# Redesigning a minibinder for UPF0235 protein COU75_01020

The target is UPF0235 protein COU75_01020 from Candidatus Peregrinibacteria.

Target sequence: MLTDLKAEFRQKGTVQFYVRVRSGMAQTAVQSIMDDESVKIHVAAIPENGKANAELKRYLADEFGVTKEHIKMLSGASNRVKLIRVVRPHP

Starting minibinder: MNQEEALKTLYEIKKIAEEEFKITGDSQYKRLVNRAEYFIDKAEKKEIDEKVERRFSLFKPMIEIAVKRSSNAKIKELAGLIEILKFALGV

Folding the sequences together gives this model.
């Protein structure tokens, strides 16, 4: 569960974390917080034509209560490991 | 493991990340510092095991993401340093 990251987001208006993605799964969900503090997320989409990235952004937007435009994939769009930043619309 | 080279390389990685964290405030660099400190501890104790290898599997992508996102020549140097470290640690 993303409780600590959501708390940081509420406090600071932004949060940044690494996600380990496994695509092609039955449903999109957080699987674990790894002991290196990355978030492992299963994604219910194939890794073609940006489908996995779009599904990941949809899921995270819902989890953080923002729109997809506020989920920034700062790097790793084609990599298994991604750096994600969630931003709140301007205060 | 080549302990001397591993420690030399790790301290250089840590210094570069610390300096960039001071300049940017970007938490990705703080995470790089924390990971470098983990590897320094393990290299000093000569405890290079499967857990260390597993944590290196995230550290290298973290470095590559930082390199890709930055135009800073010091950060670009991390690309070579992570390869030297991989060899020196034996992972």
């Amino acid at each position: 569960m993303l409780t600590d990251l959501k708390a940081e987001f509420r406090q600071k208006g932004t949060v940044q974390f690494y996600v380990r993605v496994r695509s092609g799964m039955a449903q999109t969900a957080v699987q674990s917080i790894m002991d290196d503090e990355s978030v492992k997320i299963h994604v219910a989409a194939i890794p073609e034509n940006g489908k996995a990235n779009a599904e990941l952004k949809r899921y995270l937007a819902d989890e953080f209560g923002v729109t997809k435009e506020h989920i920034k994939m700062l790097s790793g769009a084609s990599n298994r490991v991604k750096l994600i930043r969630v931003v709140r619309p301007h205060p | 493991m080549n302990q001397e080279e591993a420690l030399k390389t790790l301290y250089e990685i840590k210094k570069i990340a610390e300096e960039e964290f001071k300049i940017t405030g970007d938490s990705q660099y703080k995470r790089l510092v924390n990971r470098a400190e983990y590897f320094i501890d393990k290299a000093e104790k000569k405890e290079i095991d499967e857990k260390v290898e597993r944590r290196f599997s995230l550290f290298k992508p973290m470095i590559e993401i930082a390199v890709k996102r930055s135009s800073n020549a010091k950060i670009k140097e991390l690309a070579g340093l992570i390869e030297i470290l991989k060899f020196a640690l034996g992972v």

All structures and binding outcomes described here are computed, not measured.

## Helices 2 and 3 of the binder

Step 1 is R35D+R54E+K68R, which reverses a positive charge on each of binder helices 2 and 3 and exchanges a lysine for arginine on helix 3. The starting design, which serves as the first reference, has no reliable placement on the target, so the old residues have no known partners. Predicted binding is weaker. The variant cannot be placed reliably either, leaving no contacts to explain the result, and the replacements are dropped.

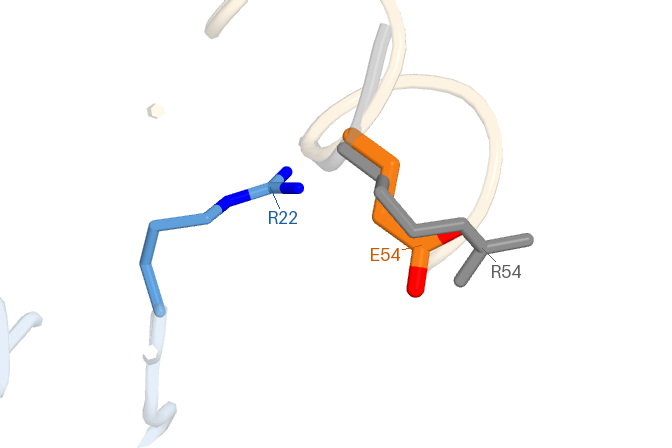
R54E near target R22, with the old binder overlaid on the new pose; in the close-ups, old side chains are gray, new ones orange and target residues blue. Throughout, dashed lines are the polar contacts of just the one model drawn; only those that persist from model to model count as bonds in the text.

Step 2, L58M+I65M, exchanges two branched hydrophobic residues on helix 3 for flexible methionines. Neither has an established contact in the reference. The pair weakens predicted binding and is set aside. How the binder sits remains uncertain, and the loss cannot be assigned to either position.

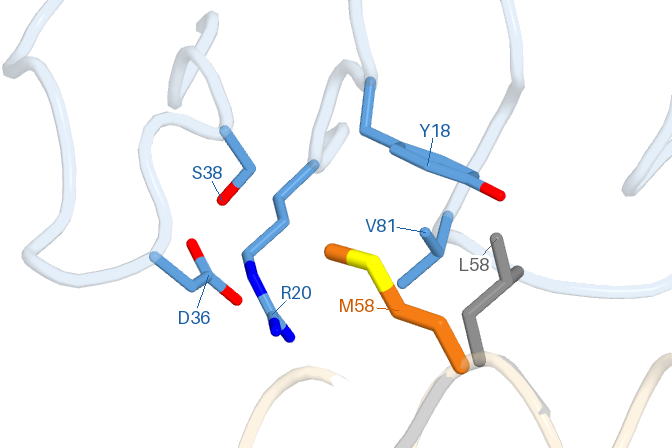
L58M with target Y18, R20, D36, S38 and V81, the old binder superimposed on the new pose.

Step 3, S27H+I65Y, puts rings in place of a small polar residue on helix 2 and the isoleucine on helix 3, both without known partners. Again predicted binding is weaker. The model settles on no dependable arrangement that might show why, and the reference stays.

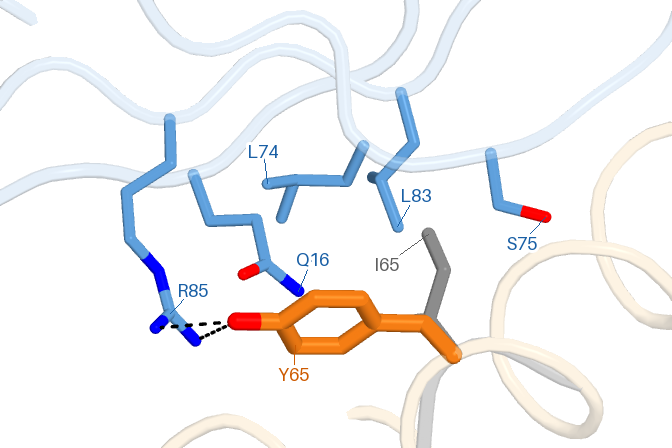
I65Y with target Q16, L74, S75, L83 and R85, the old binder overlaid on the new pose.

Step 4 makes the single replacement K68W, trading a flexible, charged side chain on helix 3 for a broad aromatic one. What the lysine touches is unknown. This variant is predicted to bind more weakly and is not kept. Its position on the target is also unresolved, so the tryptophan's surroundings cannot be judged.

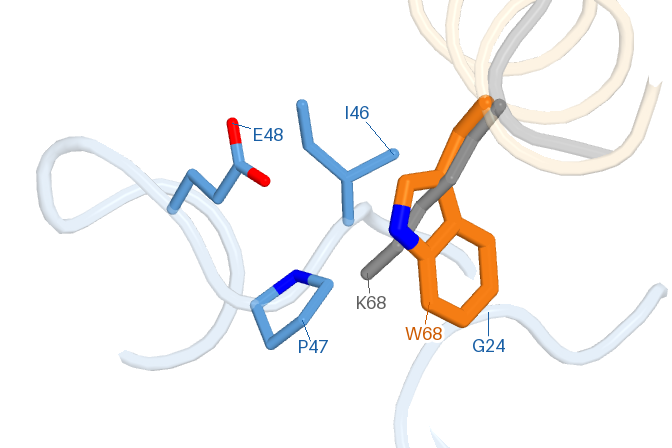
K68W with target G24, I46, P47 and E48, the old binder superimposed on the new pose.

Step 5, P61F+I65F+V67I, enlarges three nonpolar side chains on helix 3, none with a defined target contact. The result is weaker predicted binding, and all three are discarded. The added bulk yields no trustworthy complex, and the individual effects cannot be separated.

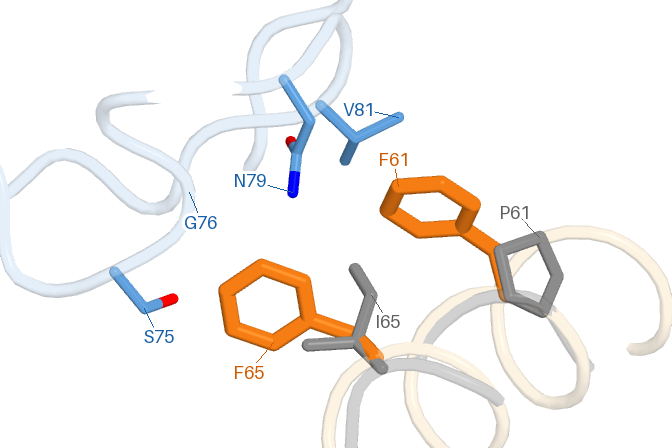
I65F and P61F with target S75, G76, N79 and V81, the old binder overlaid on the new pose.

Step 6, E64D, shortens an acidic side chain on helix 3 by one carbon while keeping its charge. The glutamate has no assignable partner. Predicted binding weakens, so the starting design is still the reference. With both placements uncertain, there is no structural explanation.

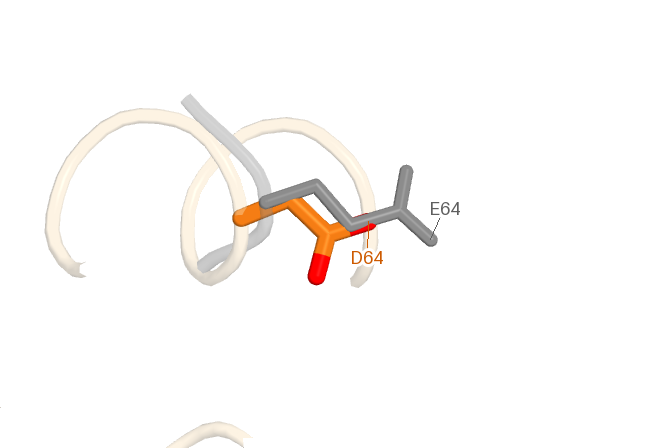
E64D, with no target residue near enough to be drawn.

Step 7 is R31K+P61I, which keeps a positive charge on helix 2 and replaces the proline within helix 3. Neither old residue has known contacts. Predicted binding is stronger, and this design becomes the reference.

The binder now has a well-defined place on the target's strands, with binder K31 resting against target Y18 and binder I61 against target V81. Proline lacks the backbone NH that helical hydrogen bonding needs, so isoleucine may regularize helix 3 while offering a hydrophobic partner to the valine. That is an inference, and the lysine may share the credit. Step 5 also removed this proline, though with a bulkier substitute and different companions, so removal alone does not guarantee a gain.

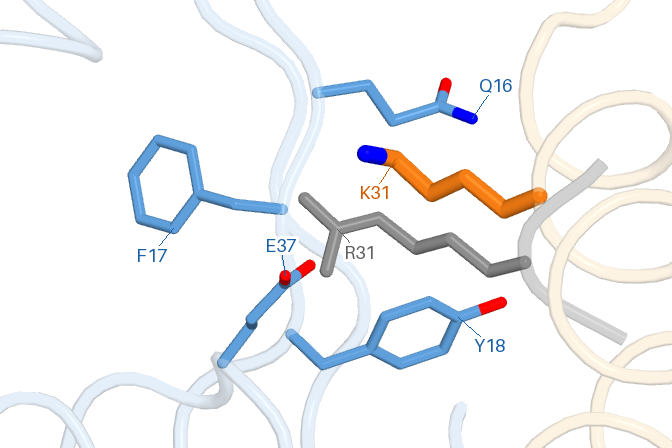
R31K with target Q16, F17, Y18 and E37.

## Contacts across the target's strands

Step 8 is S27A+K51Q. Binder S27 on helix 2 hydrogen bonds to target Q16, while binder K51 on helix 3 only grazes target D35. Predicted binding is about the same, and the reference is retained. Alanine has no hydroxyl to make the hydrogen bond and just brushes Q16, and the glutamine is as marginal at target D35 as the lysine was. Neither original contact appears essential, perhaps because water can satisfy such polar groups equally well.

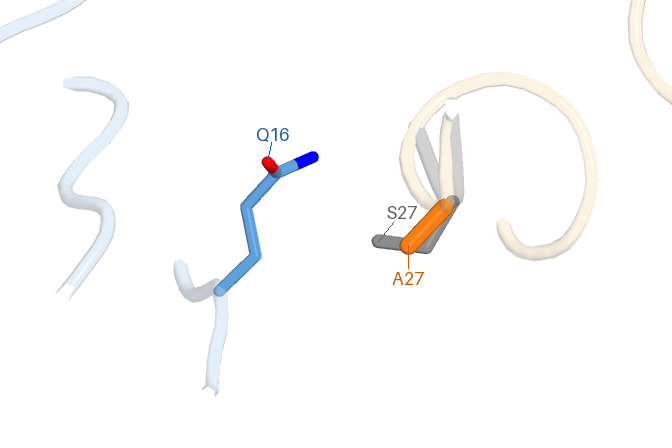
S27A with target Q16.

Step 9, E64R+I65A, changes neighbors on helix 3. Binder E64 has no persistent target contact, whereas binder I65 lies against target Y18, S75 and L83. Predicted binding is far weaker, and the variant is rejected.

The binder no longer has a reliable placement. Alanine is probably too small to cover the aromatic and aliphatic surface that isoleucine occupied, which would leave a gap within the interface. The charge reversal at position 64 could contribute as well, since the two are not tested separately.

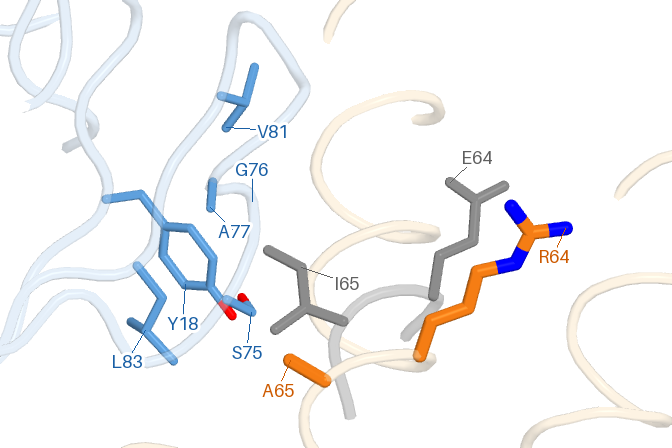
I65A and E64R with target Y18, S75, G76, A77, V81 and L83.

Step 10 is K31E+R69K. Binder K31 rests on target Y18. Binder R69, on helix 3, lies against target L74 and close to the similarly charged target R85. There is no appreciable change in predicted binding, so neither replacement is adopted.

Binder K69 reproduces the arginine's situation, touching L74 with a positive charge still near R85. Binder E31 brings a negative charge close to target E37, and the hydrogen bond from binder D26 to target Q16 disappears. These apparent drawbacks do not show in the outcome, although opposing effects of the two replacements cannot be excluded.

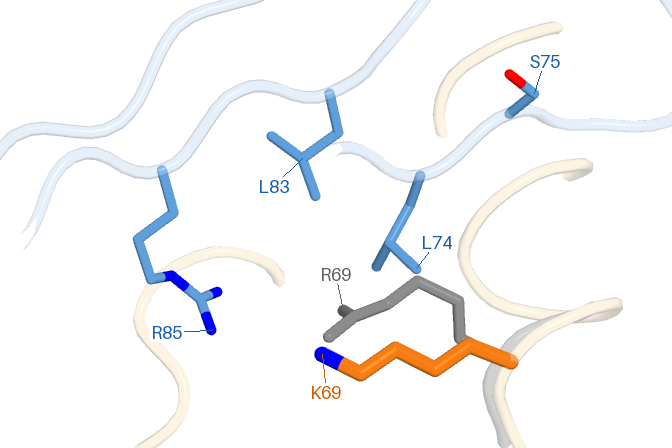
R69K with target L74, S75, L83 and R85.

Step 11 tests R69Q alone, putting a neutral amide where the arginine touches target L74 and approaches target R85. Predicted binding becomes far stronger, and the variant takes over as the reference.

Binder Q69 makes only light contact with L74 and R85, so tighter packing by this side chain is an unlikely cause. Relief of repulsion from R85 fits better, and agrees with the lack of improvement in step 10, where lysine preserved the charge. The rest of the interface also adjusts. Binder K68 now lies against target G76 and hydrogen bonds to its backbone, and binder K31 gains contact with target Q16.

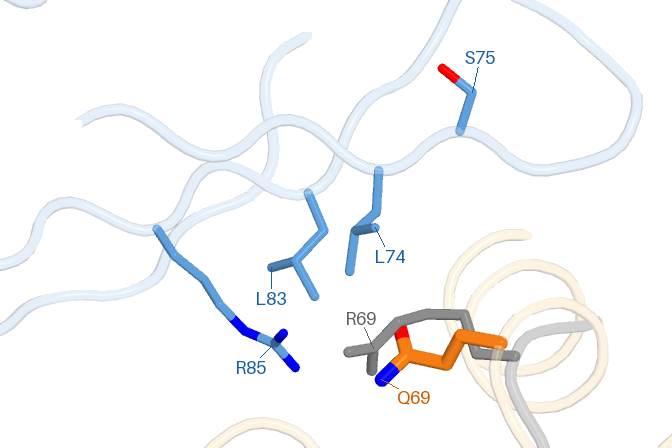
R69Q with target L74, S75, L83 and R85.

## The target's loops and adjoining strands

Step 12, L58I, exchanges a helix 3 residue for its isomer. In the reference, the leucine sits against D36 in a target loop. The replacement makes predicted binding far weaker, and leucine stays.

The isoleucine contacts target R20 instead, and other partnerships shift. Binder K31 moves to target Y18, giving up its packing and backbone hydrogen bond with Q16. Binder R35 loses its salt bridge to target E37 and leans on D36, while binder R55 gains a salt bridge to target D35. Isoleucine branches nearer the backbone than leucine, and this difference in shape may force the helices into a poorer fit. Matching size and hydrophobicity does not seem to be enough here.

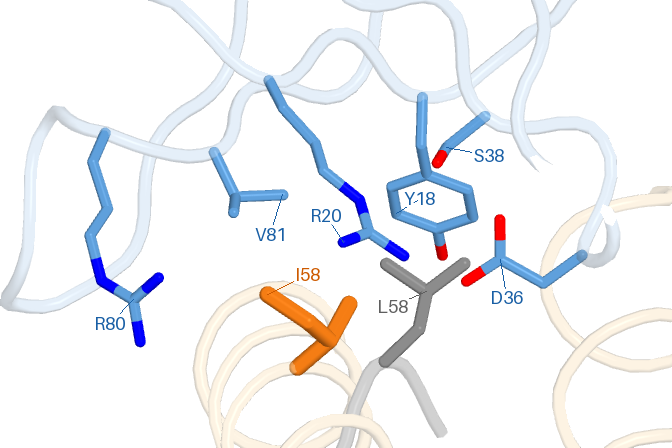
L58I with target Y18, R20, D36, S38, R80 and V81.

Step 13 combines K31M+E64D+K68W. Binder K31 touches target Q16 and hydrogen bonds to its backbone, and binder K68 does the same with target G76. Binder E64 only skims target G76 and A77. Together, the replacements give stronger predicted binding, and all three carry forward into the new reference.

Binder M31 settles against target Y18, a natural pairing of a flexible nonpolar chain with an aromatic ring. Binder D64 touches G76 and hydrogen bonds to the backbone of A77, while binder W68 covers both residues. Glycine and alanine leave the loop backbone accessible, which may suit a short hydrogen bond acceptor and a flat ring. Nearby, binder I65 adds contacts with target L74 and K82, and binder Q69 gains a hydrogen bond to the backbone of target S75.

No single replacement can be credited. E64D and K68W each weakened predicted binding in the starting design, so any benefit from them probably depends on an already seated binder or on the accompanying changes.

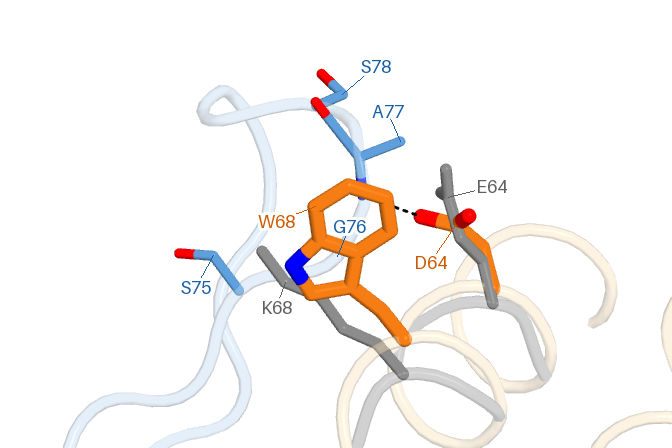
K68W and E64D with target S75, G76, A77 and S78.

## Around target Q16

Step 14 is F21Y+S27N. Binder F21, on helix 1, has no lasting contact with the target, and binder S27 hydrogen bonds to target Q16. Predicted binding holds roughly level, and the reference is unchanged. The tyrosine finds no steady partner, and the asparagine only grazes Q16. Binder D26 also loses its hydrogen bond to Q16, and binder R55 its salt bridge to target E37. The contacts do not explain why these losses cost so little.

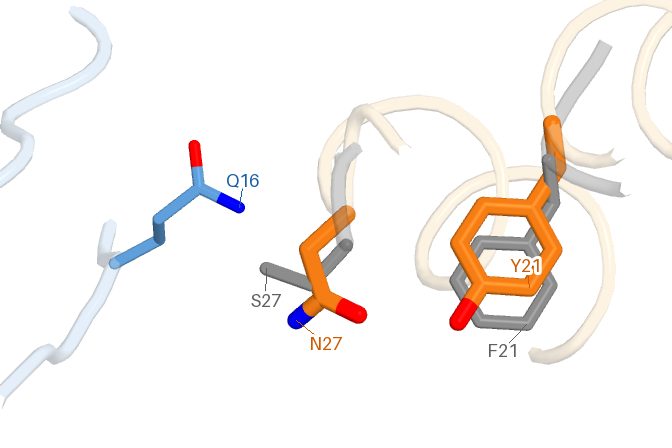
S27N and F21Y, with target Q16 drawn.

Step 15, I23E+S27N+F87K, pairs the same asparagine with charged replacements on helices 1 and 4. Binder I23 and F87 make no persistent target contacts, and S27 has its hydrogen bond to target Q16. The prediction for binding is again essentially unchanged, and the variant is not taken forward.

Neither new charge engages the target, and binder N27 lightly touches target T14 and Q16. Binder D26 loses its bond to Q16, and binder D64 its packing against target G76. Along with steps 8 and 14, this suggests that the hydrogen bonds to Q16 are dispensable.

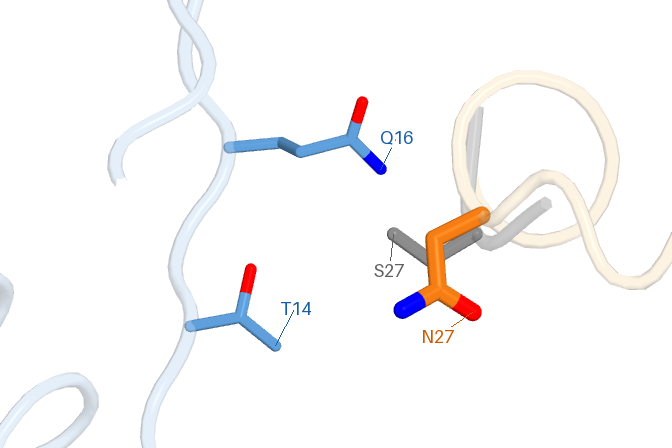
S27N with target T14 and Q16.

## Helix 3 against the target

Step 16 is L58V+I65K. Binder L58 rests on target D36 and S38, and binder I65 nestles among target Y18, L74, S75, V81, K82 and L83. Predicted binding is far weaker, and the reference stands.

The complex loses its defined arrangement. Valine is shorter than leucine and branches near the backbone, like the isoleucine of step 12. Lysine would bring a charge into a largely hydrophobic patch, where shedding water is costly. Either replacement could account for the loss, or both together.

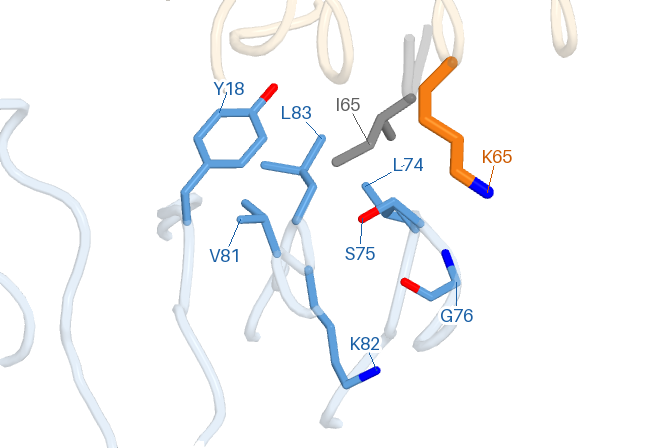
I65K with target Y18, L74, S75, G76, V81, K82 and L83.

## What the target wants from a binder

The best design is the reference from step 13. It carries R31M+P61I+E64D+K68W+R69Q relative to the start, with far stronger predicted binding and a confidently modelled interface.

Final minibinder: MNQEEALKTLYEIKKIAEEEFKITGDSQYKMLVNRAEYFIDKAEKKEIDEKVERRFSLFKIMIDIAVWQSSNAKIKELAGLIEILKFALGV

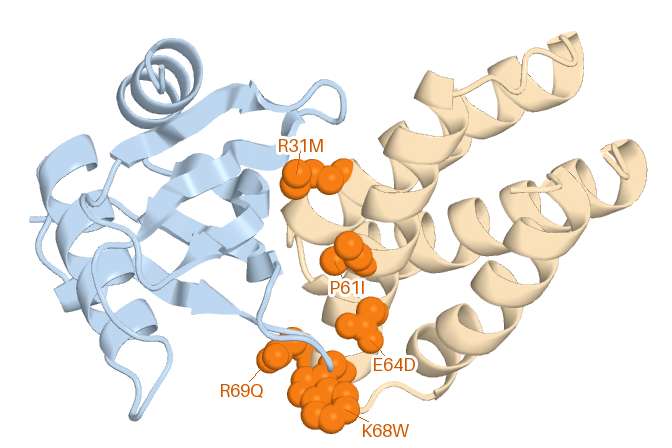
The whole final complex, with the target in pale blue, the binder in pale orange and side chains that differ from the start as orange spheres.

The predictions favor a hydrophobic center supplied mainly by binder helix 3. Binder I65 covers the patch around target Y18, L74, V81 and L83, supported by binder I61 on V81 and binder M31 and M62 on Y18. Every variant that replaces I65 has weaker predicted binding, though each also changes something else. At binder position 58, beside target D36 and S38, leucine is preferred, and even its isomer is much less favorable.

At position 69, the predictions favor neutral, polar glutamine near target R85. Binder D26 offers that arginine a complementary charge, and binder Q28 a hydrogen bond. Along the target loop at G76 and A77, a short acid at binder position 64 and a broad aromatic at 68 fit as part of the final combination. Binder R35, R54 and R55 meet the acidic stretch from target D35 to E37, although their individual value is untested. Position 27 accepts alanine or asparagine with little predicted effect.

The features to avoid, as far as these predictions show, are a positive charge at binder position 69, a side chain branched near the backbone at 58, and probably a tiny or charged residue at 65 or a proline at 61.